The surface covered by the binder consisted of a short helix of the target, the loops on either side of it and parts of the neighboring strands. The target was a DUF1036 domain-containing protein from Hyphomicrobiales, possibly just one domain of it, and the binder was a 90-residue minibinder. All structures and effects on binding described here are computed predictions and may be mistaken.

Target sequence: MAHGGQAEAAFRVCNQSVTLYNVAIGAEIDKKFATEGWWTLPGNTCVTPIKEDLTDLKLRYVYIYATTATGDSAFEGNWDMCVDTKRFKIEKVQDQPWDCWVRGLVQAKFKEVDTGDTGSWTVFIRPDDKP

Starting binder: QELFLDLWKIDPNKKITKEQVRIFLKAASSGEVFDSKKGRKLAIDLAVRVMKQFGISEEELEEAYKNFTKLPNPFLARMLMSIFEKFLNQ

The predicted pose of the binder on its target:
Amino acid sequence: MAHGGQAEAAFRVCNQSVTLYNVAIGAEIDKKFATEGWWTLPGNTCVTPIKEDLTDLKLRYVYIYATTATGDSAFEGNWDMCVDTKRFKIEKVQDQPWDCWVRGLVQAKFKEVDTGDTGSWTVFIRPDDKP
Amino acid sequence: QELFLDLWKIDPNKKITKEQVRIFLKAASSGEVFDSKKGRKLAIDLAVRVMKQFGISEEELEEAYKNFTKLPNPFLARMLMSIFEKFLNQ
């Protein structure tokens, strides 16, 4: 069924802090896993790295990395993946932890986001809290 | 500088210890190690030896070395830190 209105955002990242971040994502589309960046994400703005409906892309798990110019990460991630210092799209070649280093790429820790098989998802970068 | 603390012992088969890496990182914390050709080479050589201890093949180590020598200092520093951090956290 064709629909005249487009979904506004399938996978959206919104920055609720005042700190500028650069965002990268990892996703498997058509059985090819790749990381892609950078989306510049100023404070109090949103970006939409994936515009298509997540269920149409068969994406349940999306991986996110967001970093400041000084290397401070917005998320606590556990998944080592490759990024570059310039705009990039990097297809994964092998599942070895040193793959990034051998290719001259930088290893970063991405957070796994479970979208729950929904068509759209929004990730928030919250203001910093003190304990 | 503590960099001259003989990271490069005569025996190339001697394993790098976590303590040796920690000493290097303290000495390199200012970033000035990458401002000299000698310091840059020492950092790269240490990283490649650590990678060898991960069981990375000689073919892959040579490719990594080639790529490391081409990287501008800010990018090299970030990559080397990820290697050392991985080693220290094993």
């Amino acid at each position: 069924m064709a629909h005249g209105g487009q979904a506004e955002a399938a996978f959206r990242v919104c920055n609720q802090s005042v700190t500028l971040y650069n965002v990268a994502i990892g996703a498997e589309i058509d059985k090819k896993f790749a990381t892609e960046g950078w989306w510049t994400l100023p404070g109090n703005t949103c970006v939409t790295p994936i515009k298509e409906d997540l269920t149409d892309l068969k994406l349940r798990y999306v991986y996110i990395y967001a970093t400041t110019a000084t290397g401070d990460s917005a998320f606590e991630g556990n998944w080592d993946m490759c990024v570059d210092t310039k705009r990039f799209k990097i297809e994964k070649v092998q599942d070895q932890p040193w793959d990034c280093w051998v290719r001259g790429l930088v290893q970063a820790k991405f957070k796994e986001v479970d979208t729950g098989d929904t068509g759209s998802w929004t990730v928030f970068i919250r203001p910093d809290d003190k304990p | 500088q503590e960099l001259f603390l003989d990271l490069w012992k005569i025996d190339p088969n001697k394993k790098i210890t976590k303590e040796q890496v920690r000493i290097f990182l303290k000495a390199a914390s200012s970033g000035e190690v990458f401002d000299s050709k000698k310091g840059r080479k020492l950092a790269i050589d240490l990283a490649v030896r650590v990678m060898k201890q991960f069981g990375i093949s000689e073919e892959e180590l040579e490719e990594a070395y080639k790529n490391f020598t081409k990287l501008p200092n800010p990018f090299l520093a970030r990559m080397l830190m990820s290697i050392f951090e991985k080693f220290l956290n094993q």

Each round made a replacement in the incumbent, the best design up to that point, and compared the result with it. The starting binder, for which the model gave no reliable placement on the target, was the first incumbent.

Round 1 made the replacement I56V in a binder loop, and the predicted effect was positive. The binder now took up a definite position, with V56 resting against target W98. Valine is isoleucine less one methyl group, so the smaller side chain may have fitted more easily beside the indole ring, although there was no trustworthy earlier pose for comparison. V56 was carried forward.

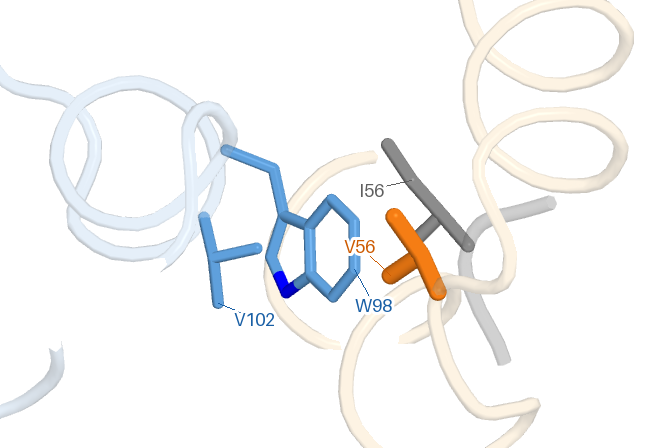
I56V is shown near target W98 and V102, with the old side chain gray, the new one orange and the target's residues blue. Here and below, any dashes link polar atoms that lie close in one sampled model; the description keeps to bonds found in a majority of the models.

In round 2, M79V in the binder's fifth helix ranked higher and joined the incumbent. Methionine had touched target W101, G104 and L105; valine kept G104 and L105 and exchanged W101 for V106. Elsewhere, binder K86 lost contact with target P97. A compact, branched side chain probably let the helix sit close to this nonpolar stretch.

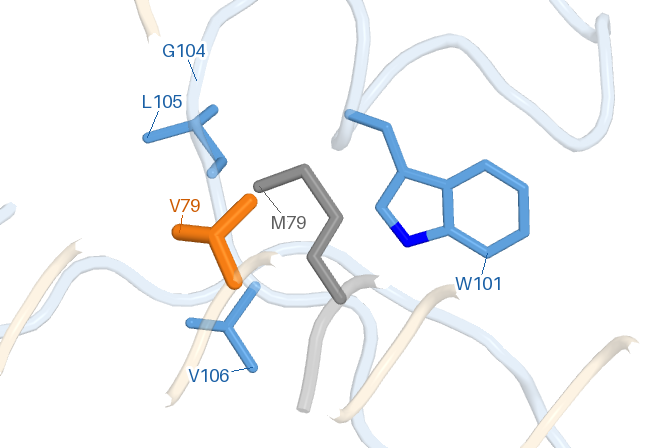
M79V is shown with target W101, G104, L105 and V106.

E60Y, in the binder's fourth helix, ranked lower in round 3. Glutamate had hydrogen-bonded to target Q94 and W98 while leaning on V102. Tyrosine lay against W98 and V102 without those bonds, and binder F54 and N67 lost their respective contacts with target W98 and R103. An aromatic ring seemed a poor substitute for the carboxylate.

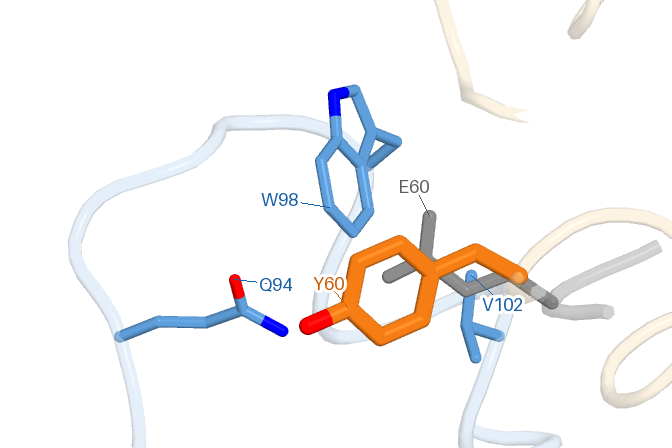
E60Y is shown with target Q94, W98 and V102.

Round 4 tried V56F, with a strongly negative predicted effect. Where valine had nestled against target W98, phenylalanine left the binder without a dependable pose. The ring was presumably too bulky for this loop position.

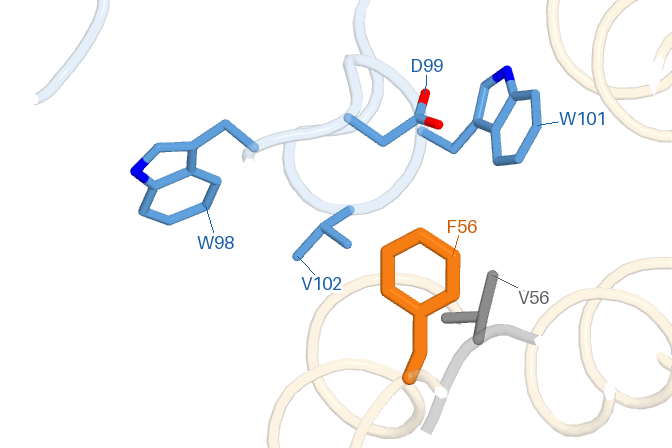
V56F is shown with target W98, D99, W101 and V102.

With V79F in round 5, the design ranked far lower. Valine had fitted against target G104, L105 and V106, whereas the phenylalanine variant could not be placed with any certainty. A rigid ring may have held the helix away from a surface that it needed to approach closely.

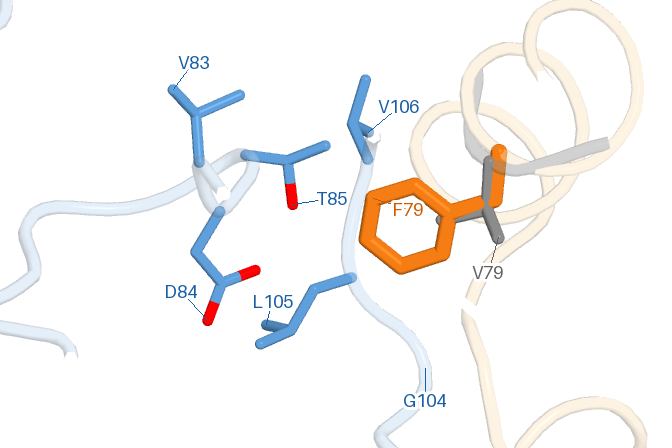
V79F, laid onto the earlier design's pose, is shown with target residues including G104, L105 and V106.

The predicted effect of E60K in round 6 was negative. Lysine stayed in touch with target V102 and formed a salt bridge with D99, but the hydrogen bonds to Q94 and W98 disappeared. A lysine amine cannot accept hydrogen bonds as a carboxylate does, and the new charge pair apparently did not cover the loss.

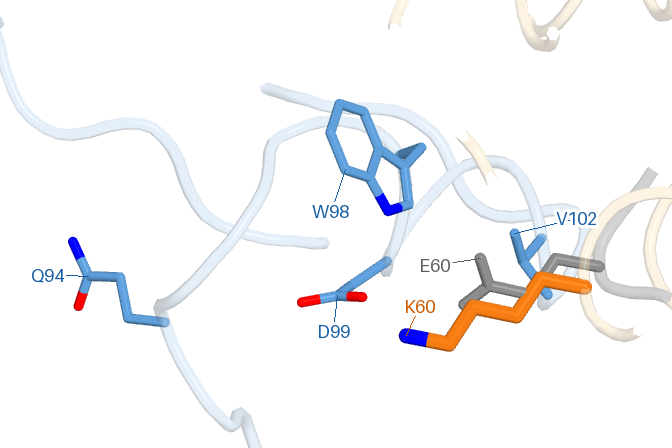
E60K is shown with target Q94, W98, D99 and V102.

Round 7 brought R78Y to the binder's fifth helix, and it ranked lower. Arginine had lain against target T85, while tyrosine only grazed V106. The large ring seemingly found little surface to cover in return for the contact it gave up.

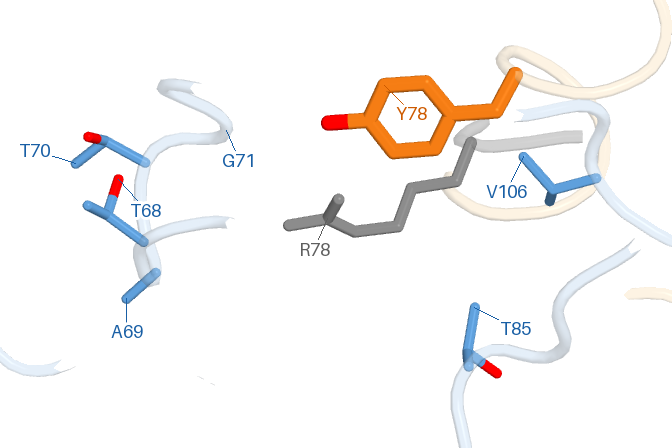
R78Y is shown with target T85, V106 and the stretch from T68 to G71.

V56I restored the original loop residue in round 8, with a negative predicted effect. This time, with V79 present, the isoleucine design had a defined pose, and I56 touched target W98 as valine had. However, binder F54 lost its own contact with W98, suggesting that one extra methyl group disturbed the fit around that ring.

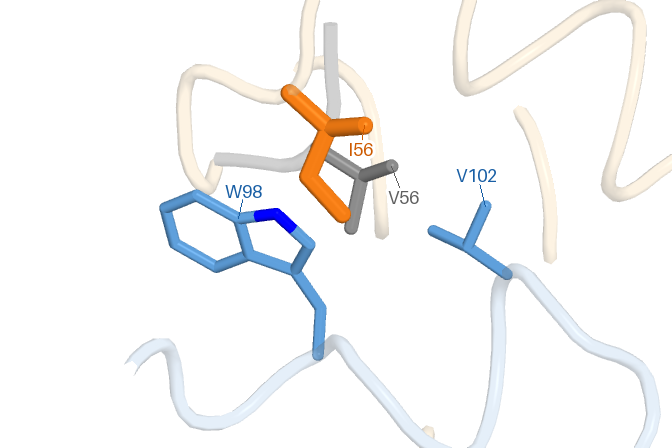
V56I is shown with target W98 and V102.

In round 9, E60N ranked below the incumbent. Asparagine kept the contact with target V102 but bonded to neither Q94 nor W98, perhaps because it is shorter and uncharged. Every substitute tried for glutamate had lost these hydrogen bonds, which pointed to them as the reason it was preferred.

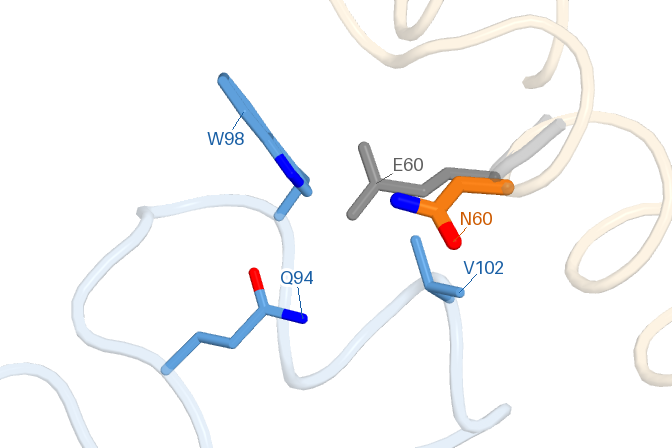
E60N is shown with target Q94, W98 and V102.

Round 10 tested S82M in the binder's fifth helix, and the predicted effect was strongly negative. Serine had touched target Q107 and hydrogen-bonded to its backbone and to W101. Methionine lay against V106 and Q107 but made neither bond, and the salt bridge between binder K86 and target D80 also went. The site appeared to need a polar group.

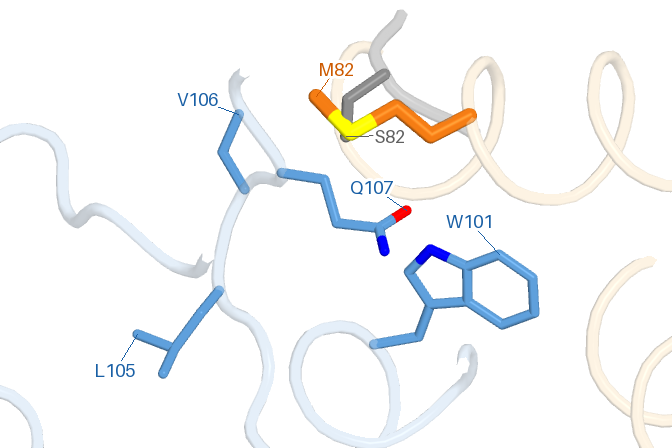
S82M is shown with target W101, L105, V106 and Q107.

E63W, in the binder's fourth helix, ranked far lower in round 11. Glutamate had rested on target V102, which tryptophan hardly reached. Greater bulk thus gave less contact, though this small change did not by itself explain so large a drop.

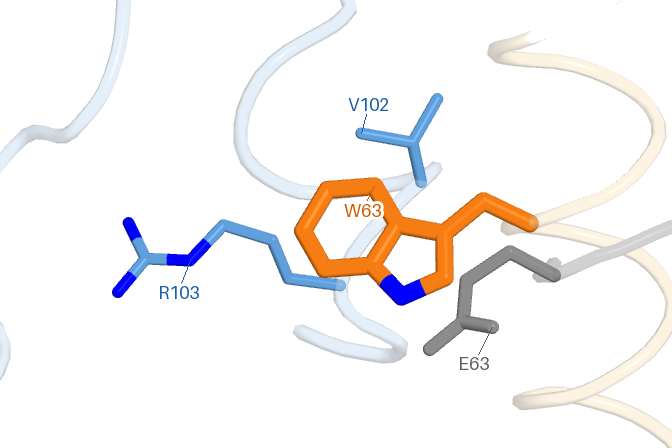
E63W is shown with target V102 and R103.

For I83F in round 12, the predicted effect was strongly negative. Isoleucine, on the binder's fifth helix, had sat against target W101, and with phenylalanine the model no longer settled on a pose. Both residues are hydrophobic, so size or shape was the likely problem.

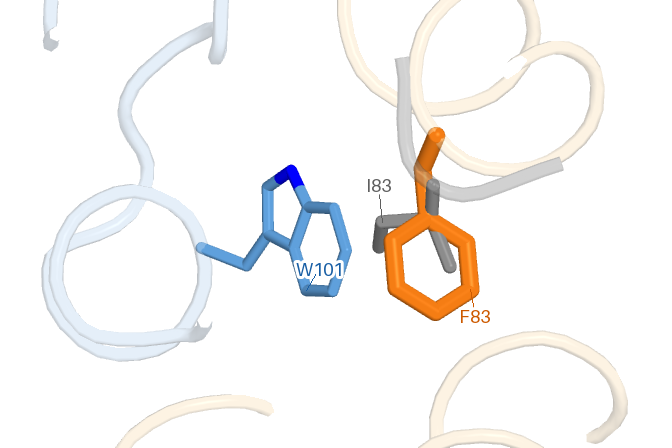
I83F, laid onto the earlier design's pose, is shown with target W101.

Round 13 tried I83Q, which ranked far lower. Again the isoleucine contact with target W101 gave way to an uncertain placement of the whole binder. Taken with the previous round, this suggested that the position needed both the nonpolar character and the branched shape of isoleucine.

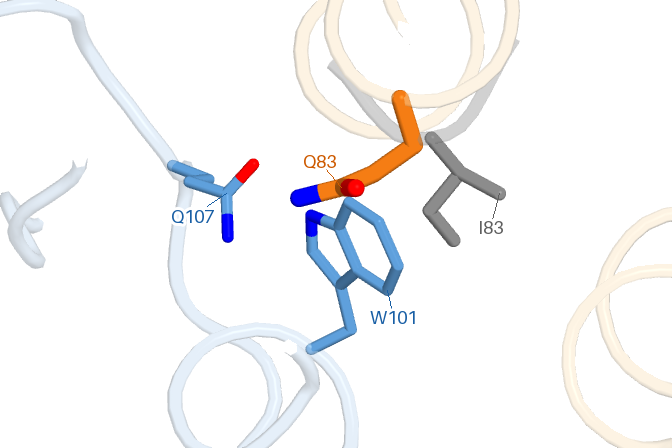
I83Q, laid onto the earlier design's pose, is shown with target W101 and Q107.

S82Q had a positive predicted effect in round 14 and became part of the incumbent. Glutamine preserved serine's hydrogen bonds to target W101 and the Q107 backbone, still touched Q107, and also lay against W101. Binder L71 gained contact with target G104, while binder M51 and F54 left W101 and binder K86 lost its salt bridge with target D80. That bridge had also vanished with methionine, so the better explanation for their opposite outcomes was that glutamine added surface while keeping the hydrogen bonds.

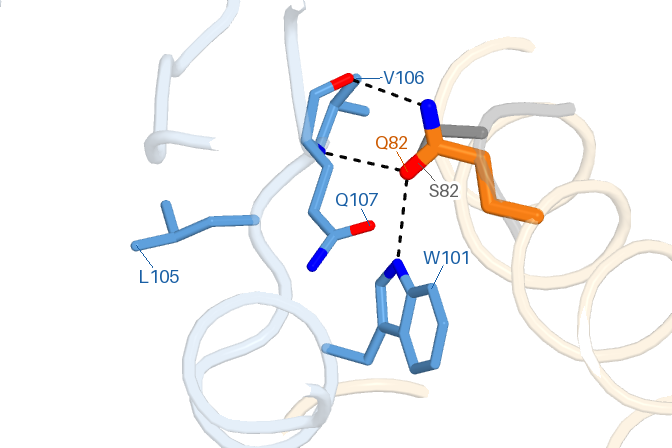
S82Q is shown with target W101, L105, V106 and Q107.

Round 15 combined K86Y+F87Y in the binder's fifth helix, and the pair ranked higher and was kept. Lysine at 86 had touched target W101, whereas tyrosine covered both P97 and W101, as suits an aromatic ring beside proline and tryptophan. Position 87 made no lasting contact with the target as either residue. The visible change was at 86, but neither replacement was tested alone, so the gain could only be assigned to the pair.

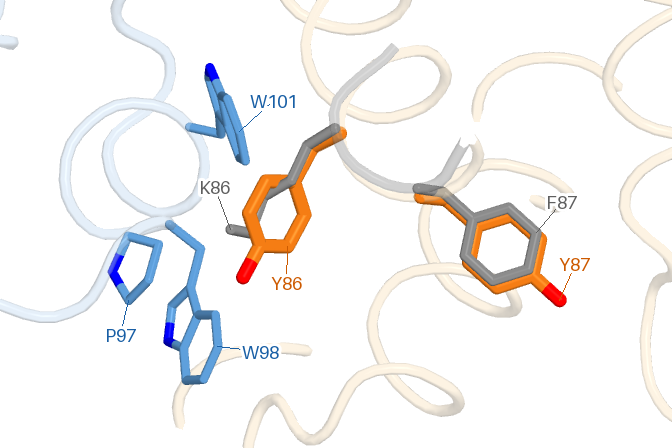
K86Y+F87Y is shown with target P97, W98 and W101.

In round 16, R78H ranked about level with the incumbent, which was retained. By this stage the arginine lay against target V106, and histidine did the same. That contact apparently did not depend on arginine's length or full positive charge.

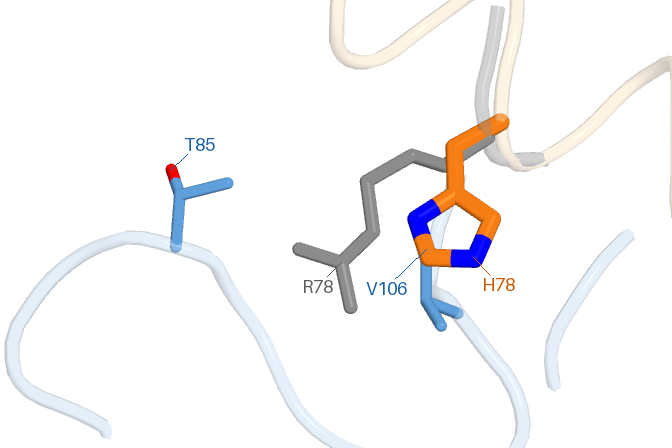
R78H is shown with target T85 and V106.

The best design overall was the incumbent from round 15, carrying I56V+M79V+S82Q+K86Y+F87Y. It ranked far higher than the starting binder, and its interface was predicted with confidence.

Final binder: QELFLDLWKIDPNKKITKEQVRIFLKAASSGEVFDSKKGRKLAIDLAVRVMKQFGVSEEELEEAYKNFTKLPNPFLARVLMQIFEYYLNQ

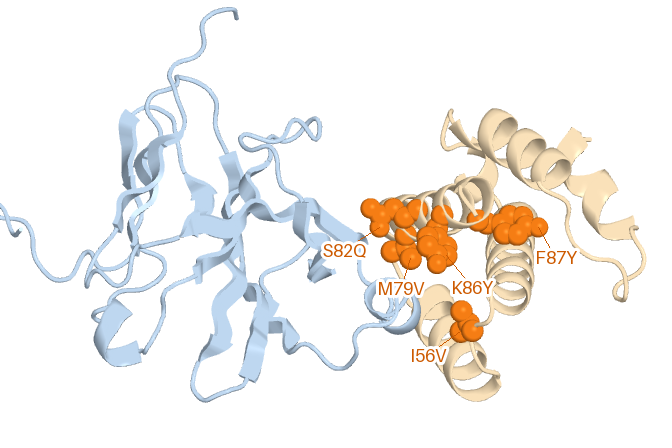
The whole final complex is shown with the target pale blue, the binder pale orange and the side chains that differ from the start as orange spheres.

On this target, the predictions favored a close, mostly nonpolar fit around W98, W101, V102 and the stretch from G104 to V106, supported by well-placed hydrogen bonds. Target W101 was central, surrounded by binder F68, V79, Q82, I83 and Y86. Binder F54 and V56 covered target W98, while binder M51, E60, E63 and A64 gathered around target V102, whose backbone was hydrogen-bonded by binder N67. Binder L71 met target G104, and binder F75 spanned target D84, T85, L105 and V106. Several of these positions were never varied, so their preferences remained untested.

Among the binder positions tested, the predictions favored small, branched hydrophobic side chains at the close contacts: valine at 56 and 79, and isoleucine at 83. They favored glutamate at 60, bonding to target Q94 and W98, and glutamine at 82, bonding to target W101 and the Q107 backbone. Tyrosine at 86, against target P97 and W101, was favored in combination with tyrosine at 87, and position 78 accepted arginine or histidine. The changes to avoid, by the same predictions, were phenylalanine at 56, 79 or 83, tryptophan at 63, tyrosine at 78, glutamine at 83, and any replacement that gave up the hydrogen bonds at 60 or 82.